A binder for this site on a bacterial OmpA family protein had to reconcile different kinds of chemistry. A helical face offered small alanines and larger nonpolar side chains, interspersed with acidic and basic groups, while an adjoining loop presented arginine and histidine. The problem was to cover the nonpolar surface without depriving the polar groups of water or suitable partners.

The target had the sequence: MPDAATKLQIQELLNKIQDAYFDFARHTLRPDAETALRANSKTLSEIIQQYPDFRLTVEGYCDERGSDEFNMALGDARAKQAKDYLVSLGLPGGQLKTVSYGKEKQVCTEHDEDCWQKNRRAHLTQAQ

The starting binder was a nanobody, numbered here sequentially along its chain rather than by an antibody scheme: EVQLVESGGGLVQAGGSLRLSCVASGITLGDNMVAWYRQPPGNERDWVATIYYEKTYYADSVKGRFTVSRDNAKNTLYLQMNSLEPEDTATYYCWDGDNEIWGQGTLVTVSS

Here is the predicted structure of the unmutated complex.
């Protein structure tokens, strides 16, 4: 485990990380998602350069519509698209893993498009 | 030009088995996100199973009885259906999520 000062530095950099958003039932990256992931790659490269043991989890999420298992599949595809894009930008694939949460852990529970869009995302966090 | 064509449907007694095929032309299935859906008579189209790269996912109602697979050499998606029940009666459709195209469907009828 890194010391407390190092954890704070990593957390400050992680606070700059942006989510990648998706269209309904789609796993393909939108242009805005690619822009966010390019910015993320610069920040993540900085973290990895200073903390070579850093590991990243790419989490895939869906809105509430559809079955749990369908959304597990969709979340997995979203996480993999985001990971593969980061790897194409030069990040080391062996330090990135993917997880699907499907429609679990909703960040917004209203039944409207504004809310559903917030849930359709790939989220990047430090792996344990 | 770009098509998904399902086959293998038919009439089968409860407890029986069928294997559906979906042949793609004009595109390569490869590692695409491809799926089977079904539409029971008079009902909406329901998701059945998905394959993406090497991972497979199943609706609860078919888990343990159905197996989705693909043969990239034949550019074909399969659905092996075992232990068929009358509620499995439906038109089965192939879907490619990367290209957003549907097949024409193949009818499966399960008699009691």
């Amino acid at each position: 485990m890194p010391d407390a000062a190092t954890k704070l530095q990593i957390q400050e950099l992680l606070n700059k990380i942006q989510d990648a958003y998706f269209d309904f039932a789609r796993h393909t990256l939108r242009p805005d998602a690619e822009t966010a992931l390019r910015a993320n790659s610069k920040t993540l490269s900085e973290i990895i350069q200073q903390y070579p043991d850093f590991r990243l989890t790419v989490e895939g999420y869906c809105d509430e519509r559809g079955s749990d298992e369908f959304n597990m599949a969709l979340g997995d595809a979203r996480a993999k698209q985001a990971k593969d894009y980061l790897v194409s930008l030069g990040l080391p694939g062996g330090q990135l893993k993917t997880v699907s949460y499907g429609k679990e852990k909703q960040v917004c529970t209203e039944h409207d498009e504004d809310c559903w869009q917030k849930n359709r995302r790939a989220h990047l966090t430090q792996a344990q | 030009e770009v098509q998904l064509v399902e086959s293998g449907g038919g009439l089968v007694q409860a407890g029986g088995s069928l294997r559906l095929s979906c042949v793609a032309s004009g595109i390569t299935l490869g590692d695409n996100m491809v799926a089977w859906y079904r539409q029971p008579p008079g009902n909406e189209r329901d998701w059945v199973a998905t394959i993406y790269y090497e991972k497979t996912y199943y609706a609860d109602s078919v888990k343990g009885r159905f197996t989705v697979s693909r043969d990239n050499a034949k550019n074909t998606l399969y659905l092996q259906m075992n232990s068929l029940e009358p509620e499995d009666t439906a038109t089965y459709y192939c879907w490619d999520g990367d290209n957003e195209i549907w097949g024409q469907g193949t009818l499966v009828t399960v008699s009691s």

All structures and changes in binding described here were computed, and none was measured. Each design was made from, and compared with, the best one so far, called the template.

## Threonine 50 to asparagine

The first mutation was T to N at position 50, in the binder's CDR2, where threonine rested against target A73. Predicted binding was much weaker, and the starting design remained the template. No reliable bound arrangement emerged, so new contacts could not be assigned. An alanine methyl offers an amide no hydrogen bond, and the small, branched threonine probably fitted this spot better.

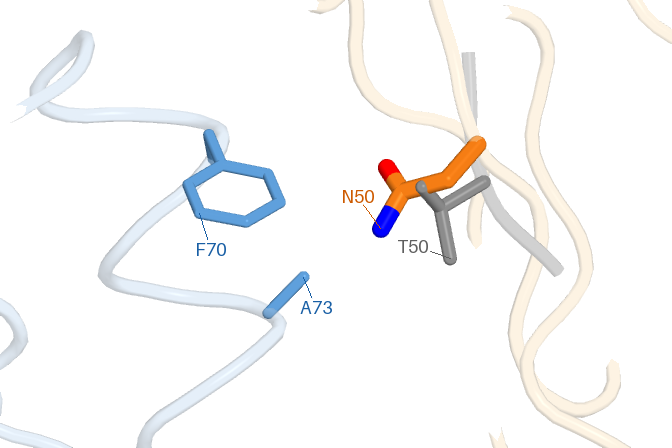
T to N at position 50 near target F70 and A73, with the old side chain in gray, the new one in orange and target residues in blue. These views use one predicted model apiece and draw its polar contacts as dashes; the description keeps to bonds found in a majority of the models.

## Glutamate 100 to aspartate

In CDR3, E100 lay against target R26 and formed a salt bridge with it. The mutation E to D at position 100 was predicted to improve binding, and this design became the template. Aspartate preserved both interactions, and the backbone of binder G97 gained a hydrogen bond to R26. The shorter side chain may have drawn the loop closer to the arginine while keeping the complementary charge.

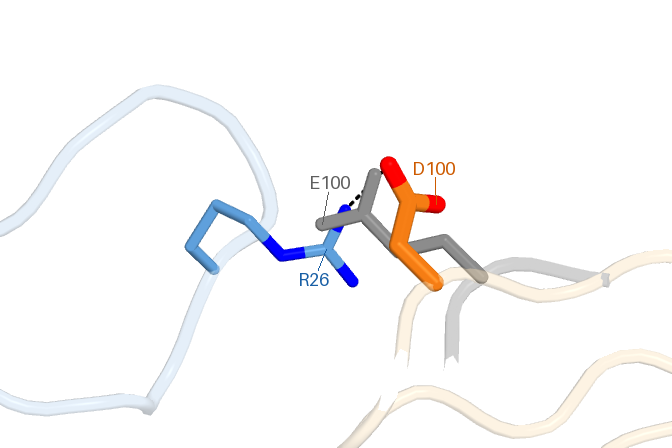
E to D at position 100, shown with target R26.

## Tyrosine 53 to glutamate

The next design carried Y to E at position 53, a CDR2 site where tyrosine leaned on target K80. Predicted binding was weaker, and the mutation was dropped. Glutamate kept contact with K80 and added a salt bridge, which apparently did not repay the loss of tyrosine. Exposed ion pairs often yield little because both partners are already well hydrated, and nearby target D84 may have disfavored another acid.

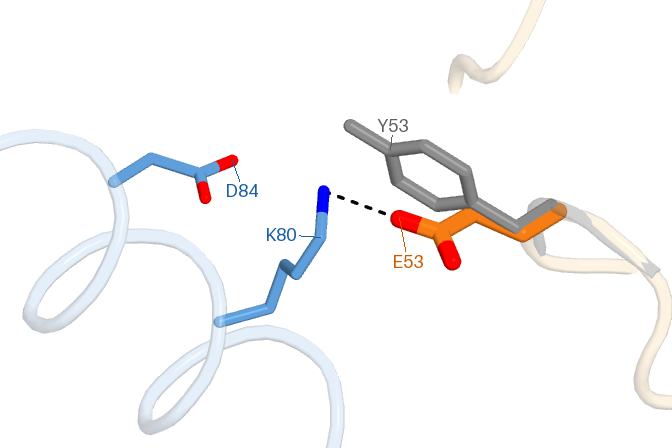
Y to E at position 53, with target K80 and D84.

## Tyrosine 57 to asparagine

Binder Y57, also in CDR2, lay across target E69, M72 and A73 and hydrogen-bonded to D76. Changing Y to N at position 57 was predicted to impair binding severely, leaving the template unchanged. The binder could not be placed with confidence. Although asparagine can donate hydrogen bonds, it was probably too short to cover this stretch of helix and still reach D76.

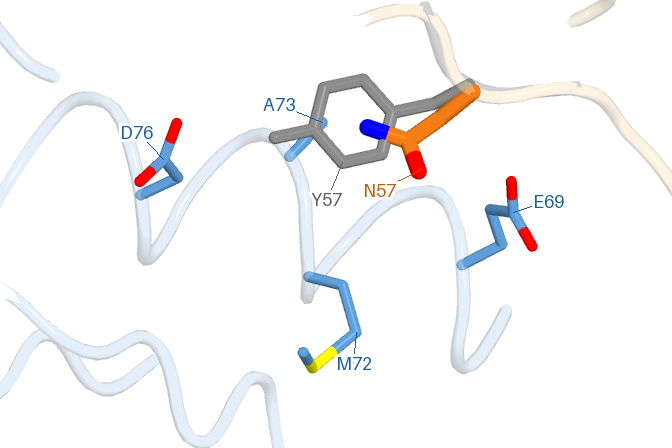
Y to N at position 57, overlaid on the earlier design's pose, with target E69, M72, A73 and D76.

## Methionine 33 to phenylalanine

The mutation M to F at position 33 altered a CDR1 residue that touched target H27, A73 and L74. Predicted binding was stronger, so F33 joined D100 in the template. The ring retained those neighbors and reached target A77 as well, while binder T50 drew back from A73. A broad, rigid side chain likely filled the space between the target's loop and helix more completely than flexible methionine.

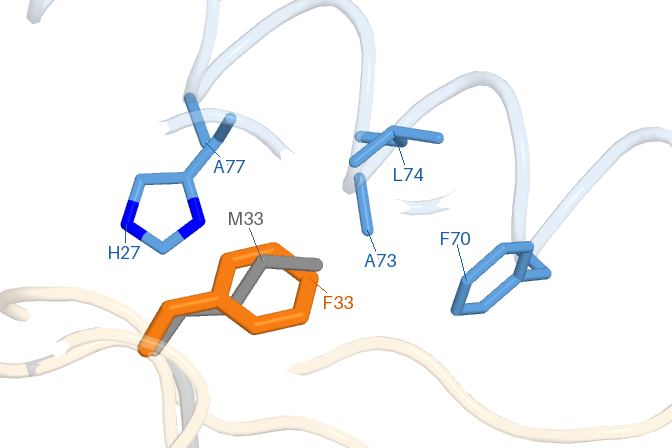
M to F at position 33 among target H27, F70, A73, L74 and A77.

## Tyrosine 57 to arginine

In the new template, binder Y57 contacted target E69 and A73 and kept its hydrogen bond to D76. With Y to R at position 57, predicted binding became far weaker, and tyrosine was retained.

Locally the result looked attractive: arginine formed salt bridges with target E69 and D76 and touched M72 and A73. Binder T50 regained A73, and binder Y52 met target H27 and hydrogen-bonded to Q81. However, binder D100 lost both its salt bridge and its packing with target R26. Arginine may have shifted the whole binder, trading an established anchor for less useful contacts.

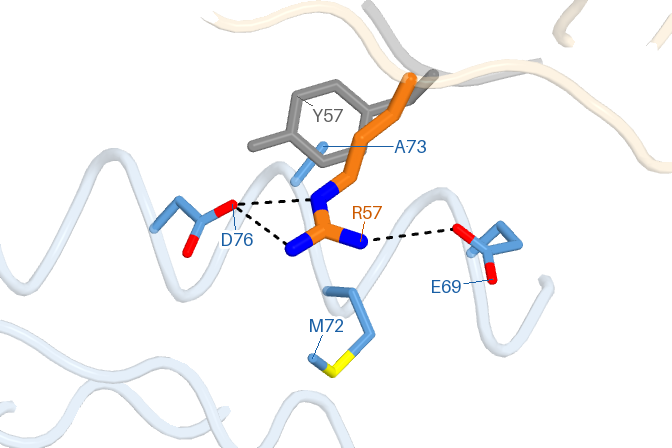
Y to R at position 57, with target E69, M72, A73 and D76.

## Tyrosine 58 to asparagine

Y58 in the binder's CDR2 only grazed target E69. The mutation Y to N at position 58 left predicted binding essentially unchanged and was not adopted. Asparagine was equally peripheral. Binder Y57 lost contact with E69, and binder D60 came close to that like charge, with little net effect. Position 58 probably lay too near the rim for its ring to matter much.

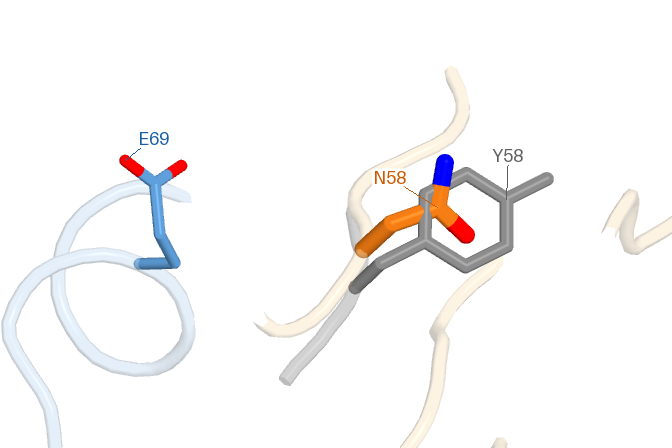
Y to N at position 58, beside target E69.

## Aspartate 100 to leucine

This design introduced D to L at position 100, where the CDR3 aspartate touched target R26 and paired with its charge. The mutation was predicted to impair binding and was discarded. Leucine still lay against R26 but could form no salt bridge, and binder Y57 lost contact with target E69. Together with the glutamate comparison, this suggested that negative charge mattered here, preferably on a short side chain.

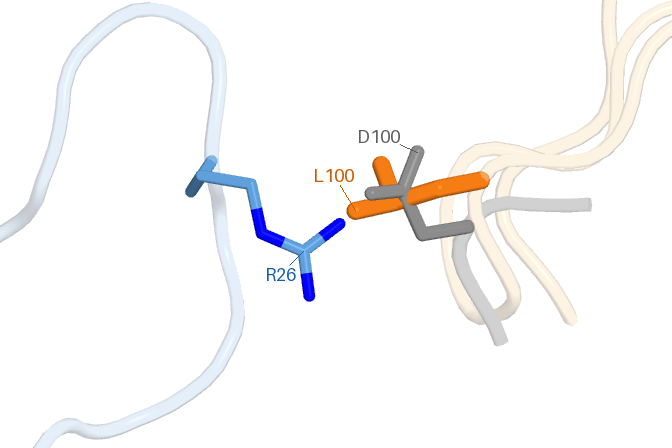
D to L at position 100, next to target R26.

## Threonine 50 to tyrosine

Binder T50 made only glancing contact with target A73 in this template. After the mutation T to Y at position 50, predicted binding was drastically weaker, and threonine stayed. The calculation gave no dependable complex. A light contact need not mean spare room: since asparagine had also fared badly, this position probably could not accommodate a larger or differently shaped polar side chain.

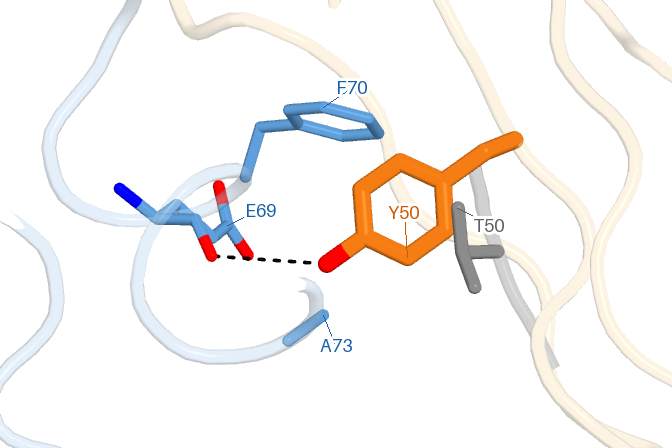
T to Y at position 50, near target E69, F70 and A73.

## Tyrosine 52 to isoleucine

Y to I at position 52 replaced a CDR2 ring that rested on target A77 and K80. Predicted binding was about the same, and the template stood.

Isoleucine kept these contacts and added target D76. Elsewhere, binder T50 settled against target A73, binder W95 met target H27, and the backbone of binder Y58 hydrogen-bonded to target E69. In exchange, binder F33 left target L74, and the hydrogen bonds from binder G97 and D98 to target R26 and H27 disappeared. Gains and losses seemed to balance, suggesting that aliphatic bulk could serve at position 52.

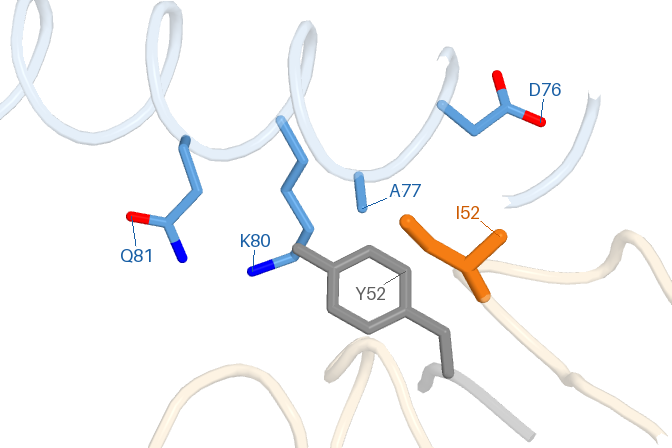
Y to I at position 52, with target D76, A77, K80 and Q81.

## Phenylalanine 33 to leucine

Binder F33 spanned target H27, A73, L74 and A77. The mutation F to L at position 33 was predicted to impair binding greatly, so phenylalanine remained. Leucine touched only H27 and lost the helix entirely. Hydrophobicity alone was apparently insufficient, since the side chain also needed the reach that methionine and phenylalanine had provided.

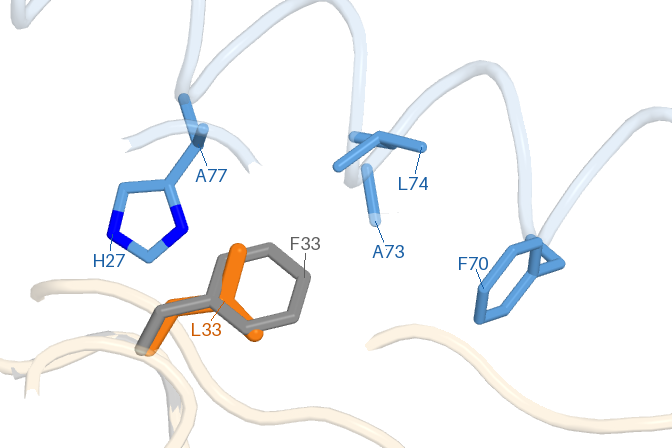
F to L at position 33, with target H27, F70, A73, L74 and A77.

## Phenylalanine 33 to valine

The same ring, bridging target H27 and the helix at A73, L74 and A77, was next mutated from F to V at position 33. Much weaker binding was predicted, and the design was set aside. Its placement on the target was too uncertain to interpret. Valine, shorter still than leucine, would presumably have left the space between loop and helix unfilled.

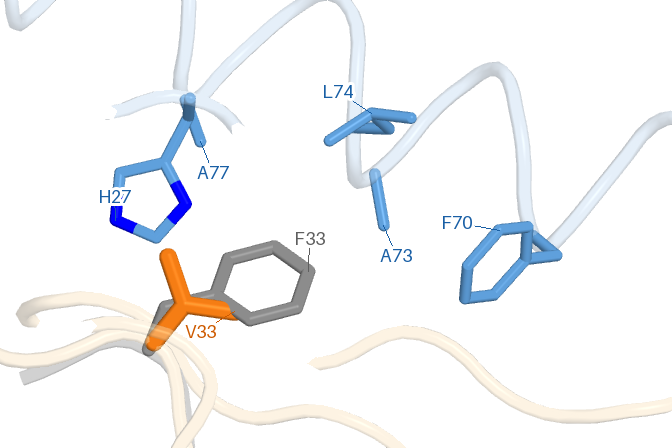
F to V at position 33, among target H27, F70, A73, L74 and A77.

## Glycine 97 to arginine

G97 in the binder's CDR3 hydrogen-bonded through its backbone to target R26. G to R at position 97 was predicted to impair binding sharply, and glycine was kept. No convincing binding mode was found. Arginine may have crowded the interface, repelled R26 or prevented a backbone shape that glycine allowed, and this one mutation could not distinguish these causes.

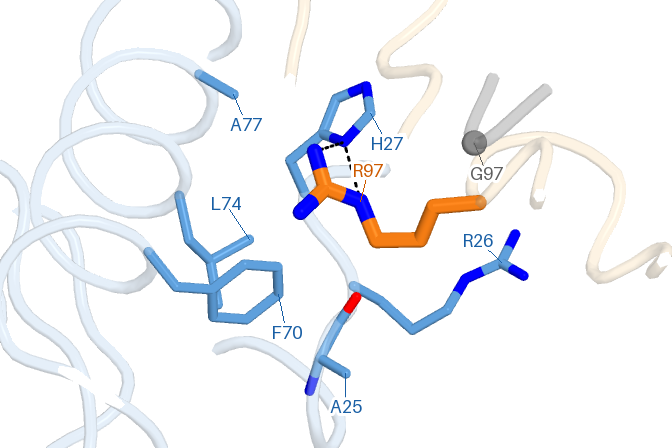
G to R at position 97, with target A25, R26, H27, F70, L74 and A77.

## Aspartate 98 to valine

The neighboring binder residue, D98, formed a hydrogen bond with target H27. With V in place of D at position 98, predicted binding was far weaker, and the template was unchanged.

Valine lost that bond, although its backbone made one to target R26. Binder D100 also lost its salt bridge to R26, while binder Y57 left target E69 and binder D60 approached that like charge. The design with I52 had tolerated losing the H27 bond, so the cost here probably reflected a wider disturbance of CDR3 and its charge pairing.

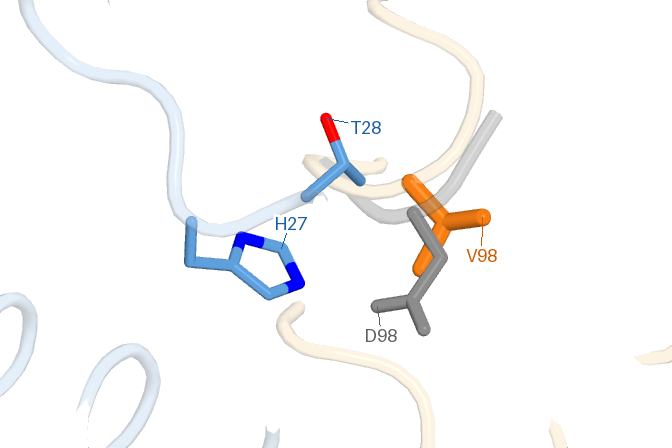
D to V at position 98, beside target H27 and T28.

## Tyrosine 53 to phenylalanine

The mutation Y to F at position 53 removed only the hydroxyl from the binder ring lying against target K80. Predicted binding was weaker, and tyrosine was retained. Phenylalanine still touched K80, so the contacts did not explain the difference. Given the glutamate result, this partly exposed site may have favored a ring with a neutral polar tip.

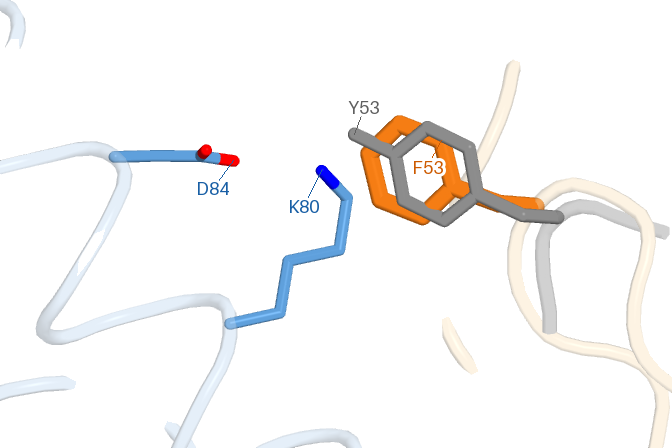
Y to F at position 53, near target K80 and D84.

## Tyrosine 57 to leucine

Y to L at position 57 replaced the binder residue that covered target E69 and A73 and hydrogen-bonded to D76. The mutation was predicted to impair binding heavily and was not kept. The position of the binder could not be established. Asparagine, arginine and leucine each offered only part of tyrosine's chemistry, suggesting that this site needed a flat ring and a well-placed hydrogen bond donor together.

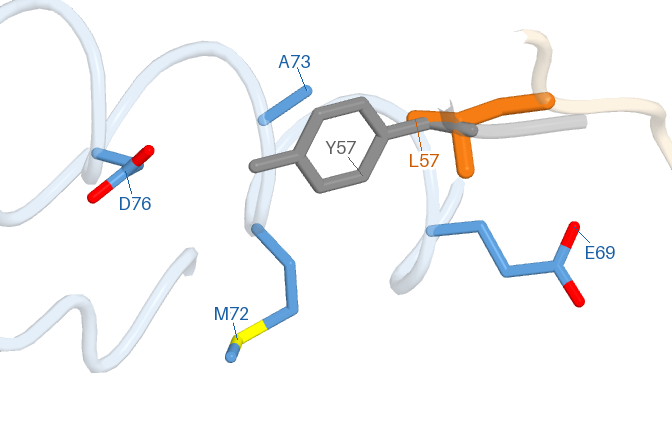
Y to L at position 57, with target E69, M72, A73 and D76.

## The resulting design and its target

The best design combined E to D at position 100 with M to F at position 33. Its predicted binding was much stronger than that of the starting nanobody, and its interface was modelled with moderate confidence.

Its sequence was: EVQLVESGGGLVQAGGSLRLSCVASGITLGDNFVAWYRQPPGNERDWVATIYYEKTYYADSVKGRFTVSRDNAKNTLYLQMNSLEPEDTATYYCWDGDNDIWGQGTLVTVSS

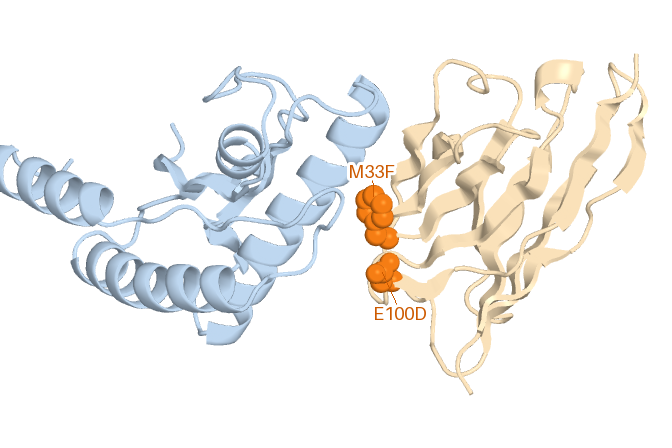
The whole final complex, with the target in pale blue, the binder in pale orange and the side chains that differ from the start as orange spheres.

The predictions favored a large aromatic side chain at binder position 33, bridging target H27, A73, L74 and A77, and tyrosine at position 57, covering the helix while bonding to target D76. Against the target loop, they favored glycine at binder position 97, aspartate at 98 for H27, and a short acid at 100 for R26. Threonine was preferred at binder position 50 and tyrosine at 53, whereas 52 tolerated isoleucine and 58 tolerated asparagine. Binder W47 lay against target E69 and F70, and binder K55 and K63 paired with target D76 and E69 respectively, but these positions went untested.

The predictions argued against short aliphatic residues at binder position 33, larger side chains at 50 or 97, and nonpolar replacements for the CDR3 acids. They also disfavored trading the tyrosines at 53 and 57 for charged residues, even when new salt bridges formed.